# Shaping a minibinder against an SMI1/KNR4 family protein

The target is an SMI1/KNR4 family protein from Bacillaceae. The site combines a short helical stretch with nearby strands and loops, and a 94-residue minibinder meets it mainly through its first two helices.

Target sequence: MNNYNFLLKYIVNEDNTQNMKHEFYPLKKDEIKSAEERMGLSFPKELRNFYMTIGYGFMHRDLENQFNRLIDPHSVVDIRLREDFYEFDPDLELYEDDTKLVFFEIVEGFYLSIDFKEQSGKNAVYFVDTLICDSFGEFLMRYDQNSKFYYDLLES

Starting binder: SARERLERVLEIFDRQIERAESSDNFRNVKVELRKMDRLFRYIVRKLFGDEYEDLIESLYPYFKYAETPEDIEDLIEIMEILRDRMEEFLEKLR

Here is the predicted structure of the unmutated complex.
């Protein structure tokens, strides 16, 4: 699933002032590239494509007490490098596997990760070591339709 | 050292407040405030133990119940309160 067109309507602009289910902010190409330079790696392909075409932001904005934050490139790198705010984050102990990249924050200290390694052009999404979706694109499609689709998997 | 850790946390708080002052994104600033609150609680508990729990709890109503922030300026005011409280803890280490 390399097409994020179903999310284009949630990108914020001057004409788009309605209360929206999701809220995304466009990114400049330089912002993505400079984050990759800091990290010394390219973002996983599906995530990079999302940043290039949609941006970053928040999903299911009406859910009380959740962030559901699809994290901006430089903050993703801050998390990976344990820099800035994340130097002191106690919850990141569970996210030490460097073959994955934390990209999504459900609520304070509860993160989802994306696998750098592709399988058939797809980057899998995990909660710690638990597979959530075989593909970042599939994750977004299912999550857009059902904000709770992975909740049973978090119980393990 | 504890003092060095608190000084770094104050630098982080100052940077977050500066970012908030230049932001037009309420939700992003709100997330940053909640993360500042979590860091504040974690560091204070780690360095001072439960002795200061009452002080920590006195700030929680600002985020949730006593006054609901309606704009970025309200959020910044709360961030500044957190920053000032952290500085009080730094002075306890003199």
């Amino acid at each position: 699933m390399n097409n994020y067109n179903f999310l284009l309507k949630y990108i914020v602009n001057e004409d788009n002032t309605q209360n929206m289910k999701h809220e995304f902010y466009p990114l400049k190409k330089d912002e993505i590239k400079s984050a990759e330079e800091r990290m010394g790696l390219s973002f996983p392909k599906e995530l990079r494509n999302f940043y290039m075409t949609i941006g970053y932001g928040f999903m299911h904005r009406d859910l009380e007490n959740q962030f559901n934050r699809l994290i901006d490139p430089h903050s993703v790198v801050d998390i990976r490098l344990r820099e800035d705010f994340y130097e002191f984050d106690p919850d990141l102990e569970l996210y030490e596997d460097d073959t994955k990249l934390v990209f999504f924050e459900i609520v304070e200290g509860f993160y989802l990760s994306i696998d750098f390694k592709e399988q058939s052009g797809k980057n899998a999404v995990y909660f710690v070591d638990t597979l959530i979706c075989d593909s970042f694109g599939e994750f977004l499609m299912r999550y857009d339709q059902n904000s709770k689709f992975y909740y049973d998997l978090l119980e393990s | 050292s504890a003092r060095e850790r608190l000084e770094r946390v104050l630098e982080i708080f100052d940077r977050q407040i500066e970012r908030a002052e230049s932001s037009d994104n309420f939700r992003n600033v709100k997330v940053e405030l909640r993360k500042m609150d979590r860091l504040f609680r974690y560091i204070v508990r780690k360095l001072f133990g439960d002795e200061y729990e009452d002080l920590i709890e006195s700030l929680y109503p600002y985020f949730k119940y006593a006054e609901t922030p309606e704009d970025i300026e309200d959020l910044i005011e709360i961030m500044e309160i957190l920053r000032d409280r952290m500085e009080e803890f730094l002075e306890k280490l003199r």

Target residues D84 through D91 interleave carboxylates with the rings of F85, Y86, F88 and P90. The site also takes in R69, E105 and E108, and the aromatics Y25, F58 and F67. All structures and binding effects here are computed, and none is an experimental finding. Each round makes one or two swaps in the current lead, the best design so far.

## Helix 2 along target F88 and D91

Round 1 tries I43L, where the binder's isoleucine rests on target F88. According to the prediction, the variant binds about as well as the starting design, which stays. Leucine makes no steady target contact, while binder K35 gains a salt bridge to target D89. The contact at 43 may be dispensable, or the new bridge may offset its loss.

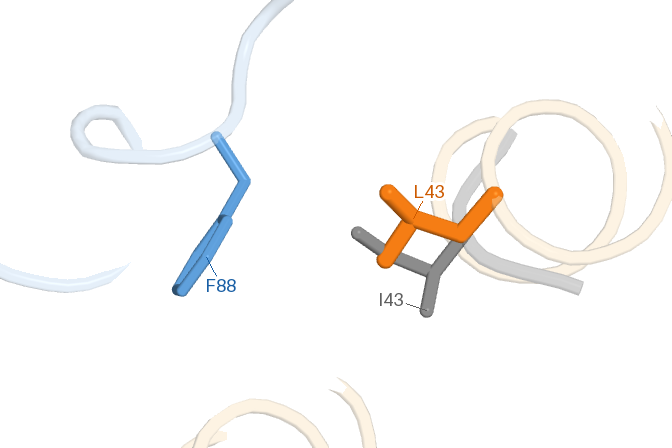
I43L beside target F88, with the old side chain gray, the new one orange and the target blue. Dashes in these pictures mark polar contacts in a single prediction; a bond that most other predictions lack is treated as absent in the text.

Round 2 makes R38V, replacing an arginine that pairs with target D91 and lies against E108. The predicted call is far worse, and the swap is dropped. The variant cannot be placed reliably on the target. Presumably a short, uncharged side chain is a poor partner for these carboxylates.

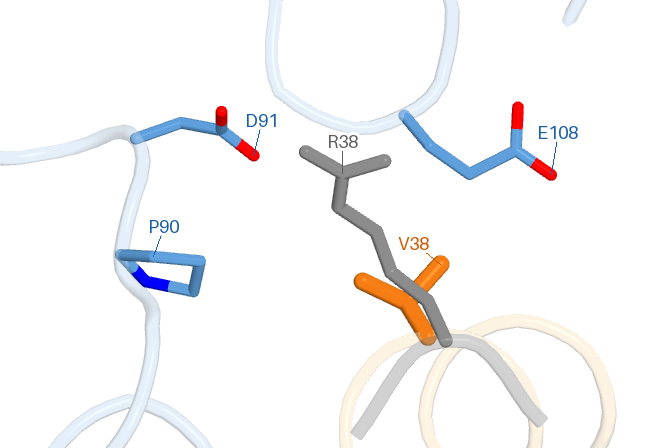
R38V laid onto the earlier design's pose, with target P90, D91 and E108.

Round 3 changes the same arginine with R38K. This is likely a better binder, and it becomes the current lead. Lysine forms salt bridges with target D89, D91 and E108, so its compact charged tip may fit the acidic cluster better. Nearby, target E108 trades binder R34 for K35 as a partner, and binder E32 settles against target F85.

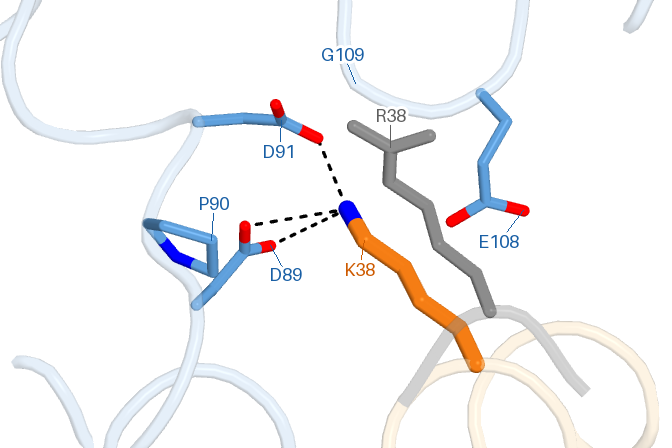
R38K among target D89, P90, D91, E108 and G109.

## Helix 1 along target D84 and E87

Round 4 tries Q16H, at a glutamine that leans on target F85. The swap strengthens predicted binding and is kept. Histidine holds on to F85 and adds packing and a hydrogen bond to target D84, which loses its salt bridge with binder R19. A ring that can both pack and donate a hydrogen bond plausibly suits this mixed surface.

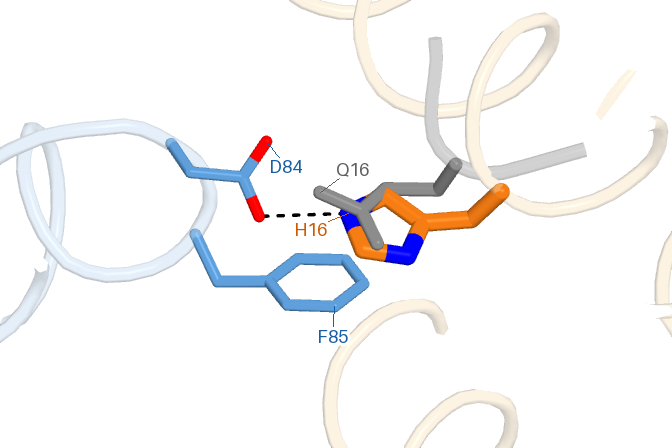
Q16H with target D84 and F85.

Round 5 makes R8K, where arginine pairs with target E87 and touches F88. The prediction has it binding much like the current lead, so R8 stays. Lysine keeps the salt bridge and gives up F88, suggesting that this bit of packing adds little.

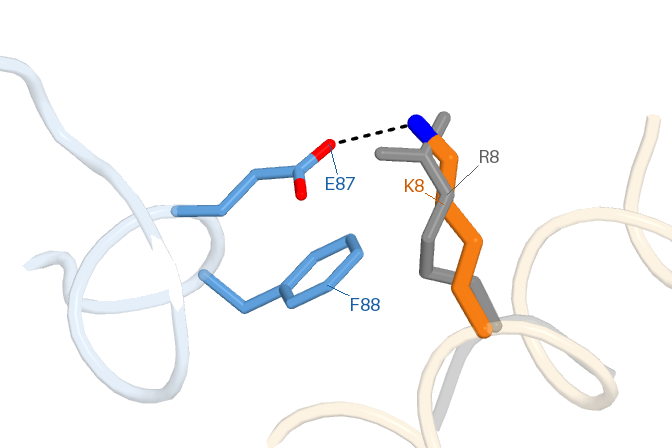
R8K with target E87 and F88.

## The middle of helix 2 over target F85

Round 6 tries K35D. The lysine lies across target F85 and Y86, pairs with E105 and hydrogen-bonds to Y111, though it sits near the positive R69. The computed call is worse, and K35 stays. Aspartate keeps only F85, and binder H16, E32 and M36 all lose contact with that ring. Binder R34 picks up target E105, apparently without making up the loss. Both the shorter reach and the reversed charge could be responsible.

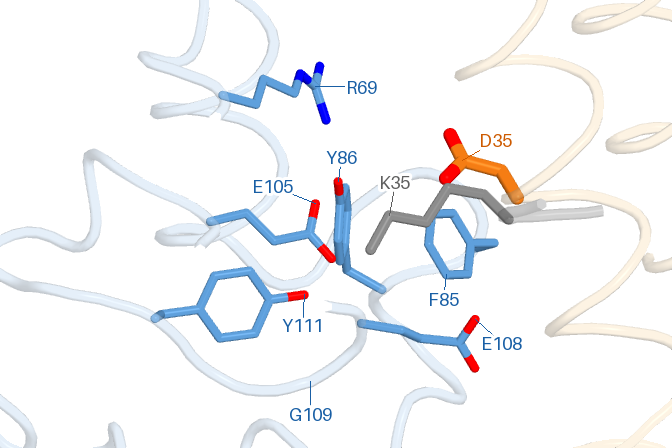
K35D with target R69, F85, Y86, E105 and Y111.

Round 7 combines L39V and D74E. Binder L39 touches target F88, while D74, on helix 4, has no steady target contact. The pair likely makes a better binder, and both swaps carry forward. Valine touches both F85 and F88, E74 remains off the interface, and binder R34 regains its bridge to target E108. A better fit against the two rings is a reasonable guess, but neither swap is tested alone.

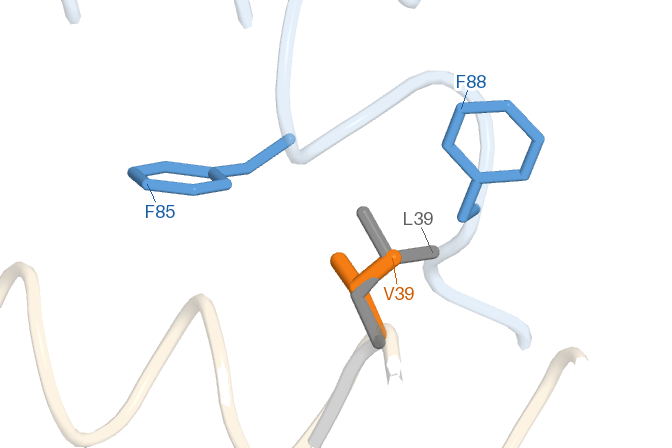
L39V with target F85 and F88.

## The edges of the interface

Round 8 pairs N25H with N28V. Binder N25, in a loop, packs against and hydrogen-bonds to target Y25, while N28 only grazes target Y56 and F58. Together they leave predicted binding about as it is, and neither is kept. Histidine retains the packing without the hydrogen bond, and valine meets target Y25 and F58. The gain and loss may cancel.

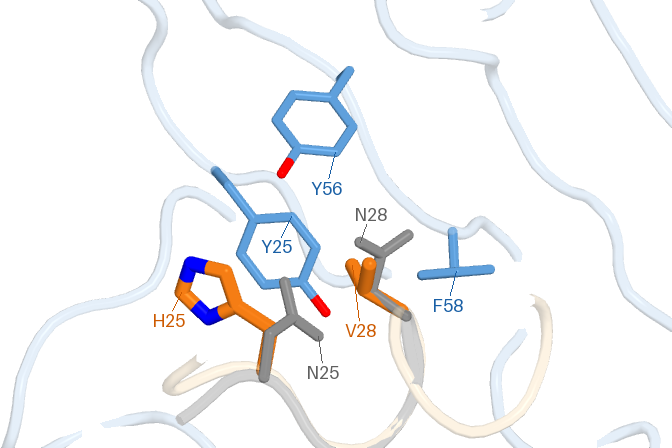
N25H and N28V with target Y25, Y56 and F58.

Round 9 makes R5D, early in helix 1, where arginine just brushes target F88. According to the prediction, binding is essentially unchanged, so R5 stays. Aspartate does rest against F88, but charge here seems to matter little.

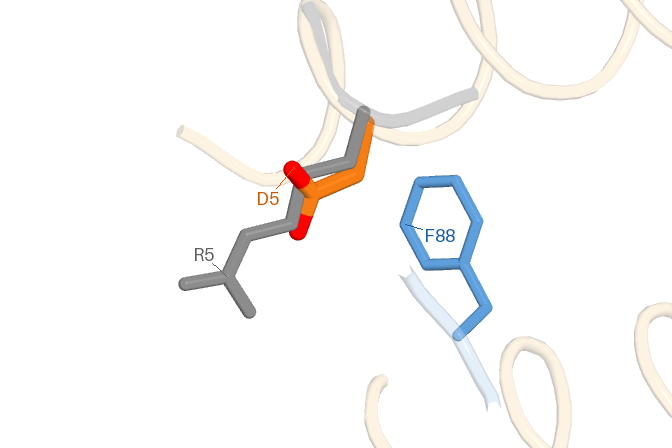
R5D beside target F88.

Round 10 repeats R5D and adds K30R, at a helix 2 lysine with no steady target contact. The predicted call is no real difference, and the current lead stands. D5 again meets F88, R30 skims target Q66, and binder R34 loses its bridge to E108. Both swapped positions look peripheral.

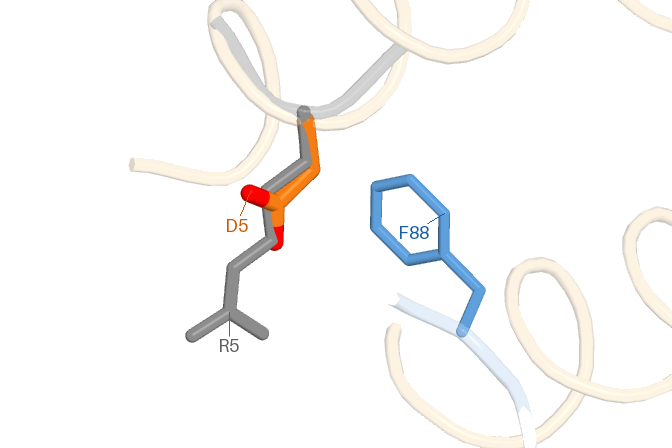
R5D, from the paired swap, beside target F88.

## Both helices over the target's phenylalanines

Round 11 combines L6V and R34F. Binder L6 makes no steady target contact, while R34 lies on target F67 and pairs with E108. The variant is likely on par with the current lead and is set aside. V6 stays off the target, and phenylalanine keeps the F67 contact. Binder K35 and K38 both bridge to E108, perhaps covering for the arginine.

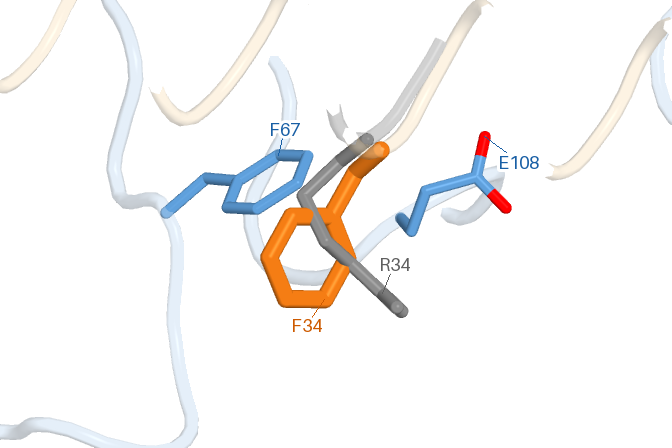
R34F with target F67 and E108.

Round 12 pairs R8Y with K38Q. Binder R8 bridges to target E87, while K38 now bridges to D89 and D91 and lies against E108. The swaps greatly weaken predicted binding and are dropped. The binder shifts: Y8 finds no steady partner, Q38 hydrogen-bonds to the backbone of target Q66, and binder I12 leaves F88. Losing the charge at 38 would fit the earlier valine result, though R8Y may share the blame.

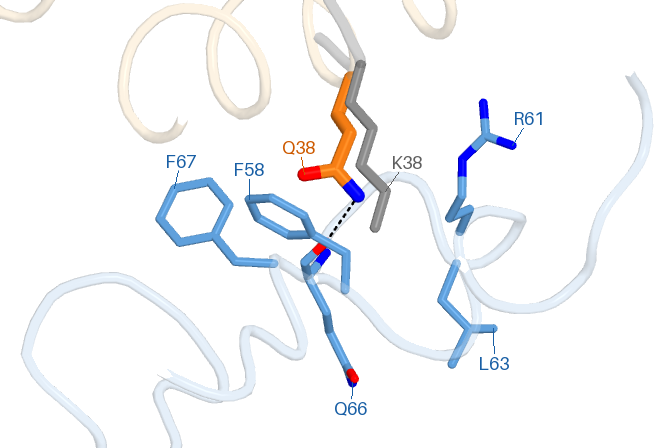
K38Q with the old binder laid onto the new pose, near target F58, R61, L63, Q66 and F67.

Round 13 tries M36F, at a methionine that touches target F85. The variant is predicted to bind far worse, so M36 stays. No dependable model of the complex emerges, leaving no contacts to explain the result. A rigid ring may simply not fit where a flexible methionine does.

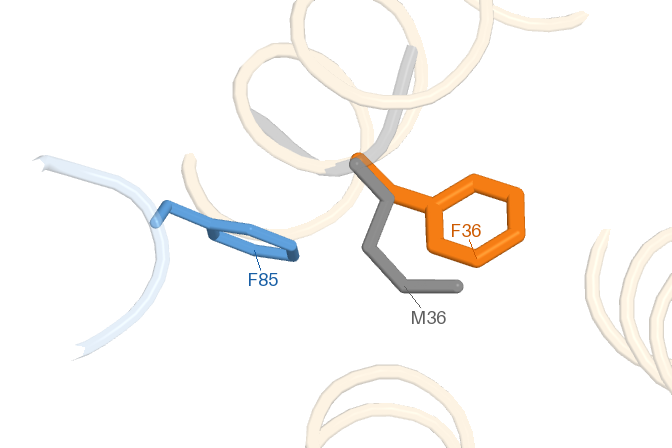
M36F beside target F85.

Round 14 combines V9W and R34I. Binder V9 sits on target F88, and R34 contacts F67 and E108. The computed call is worse, and neither swap is kept. Tryptophan still touches F88, but binder I12 no longer does. Isoleucine keeps F67, and binder K35 and K38 take over E108, as they do with R34F. That resemblance points toward crowding by tryptophan, although the pair does not isolate it.

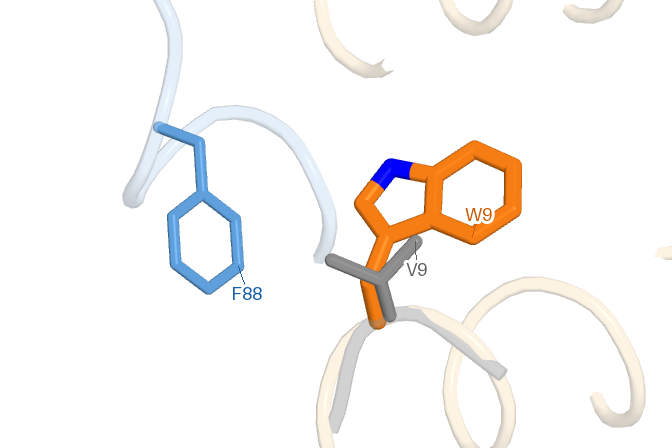
V9W beside target F88.

Round 15 makes V31L, where valine lies against target F58 and R69. It is likely on par with the current lead, so V31 stays. Leucine also reaches target F67, but binder E32 loses F85 and R34 loses its bridge to E108, possibly an even trade.

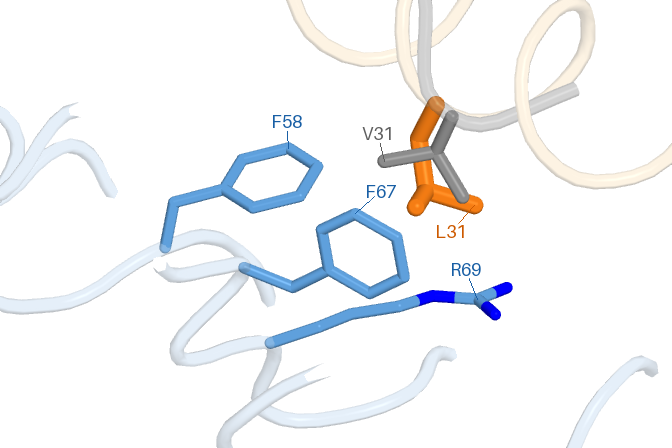
V31L with target F58, F67 and R69.

## The interface as a whole

The best design is the one from round 7, carrying Q16H, R38K, L39V and D74E. It is predicted to bind far better than the start, with a confidently modelled interface.

Final binder: SARERLERVLEIFDRHIERAESSDNFRNVKVELRKMDKVFRYIVRKLFGDEYEDLIESLYPYFKYAETPEDIEELIEIMEILRDRMEEFLEKLR

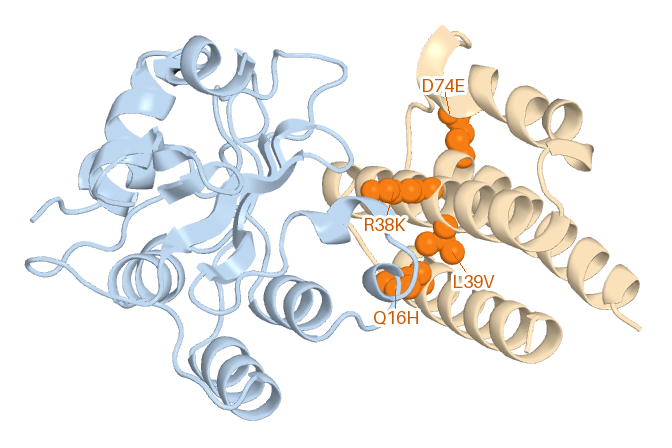
The final complex, with the target pale blue, the binder pale orange and the changed side chains as orange spheres.

The predictions favor positive side chains on helix 2 facing the target's carboxylates. Lysine is the best residue tried at binder position 38, opposite target D89 and D91, and lysine beats aspartate at 35, where it reaches E105 and Y111. On helix 1, histidine at 16 suits target D84 and F85, and either arginine or lysine at 8 serves E87.

They also favor modest nonpolar side chains around target F85 and F88, supplied by binder V9, I12, M36 and V39. Binder positions 5, 25, 28, 30, 31 and 43 tolerate the swaps tried without clear gain. The modelled results argue against removing the positive charge at 38, putting aspartate at 35, and placing a bulky aromatic at 36 or, less certainly, at 9.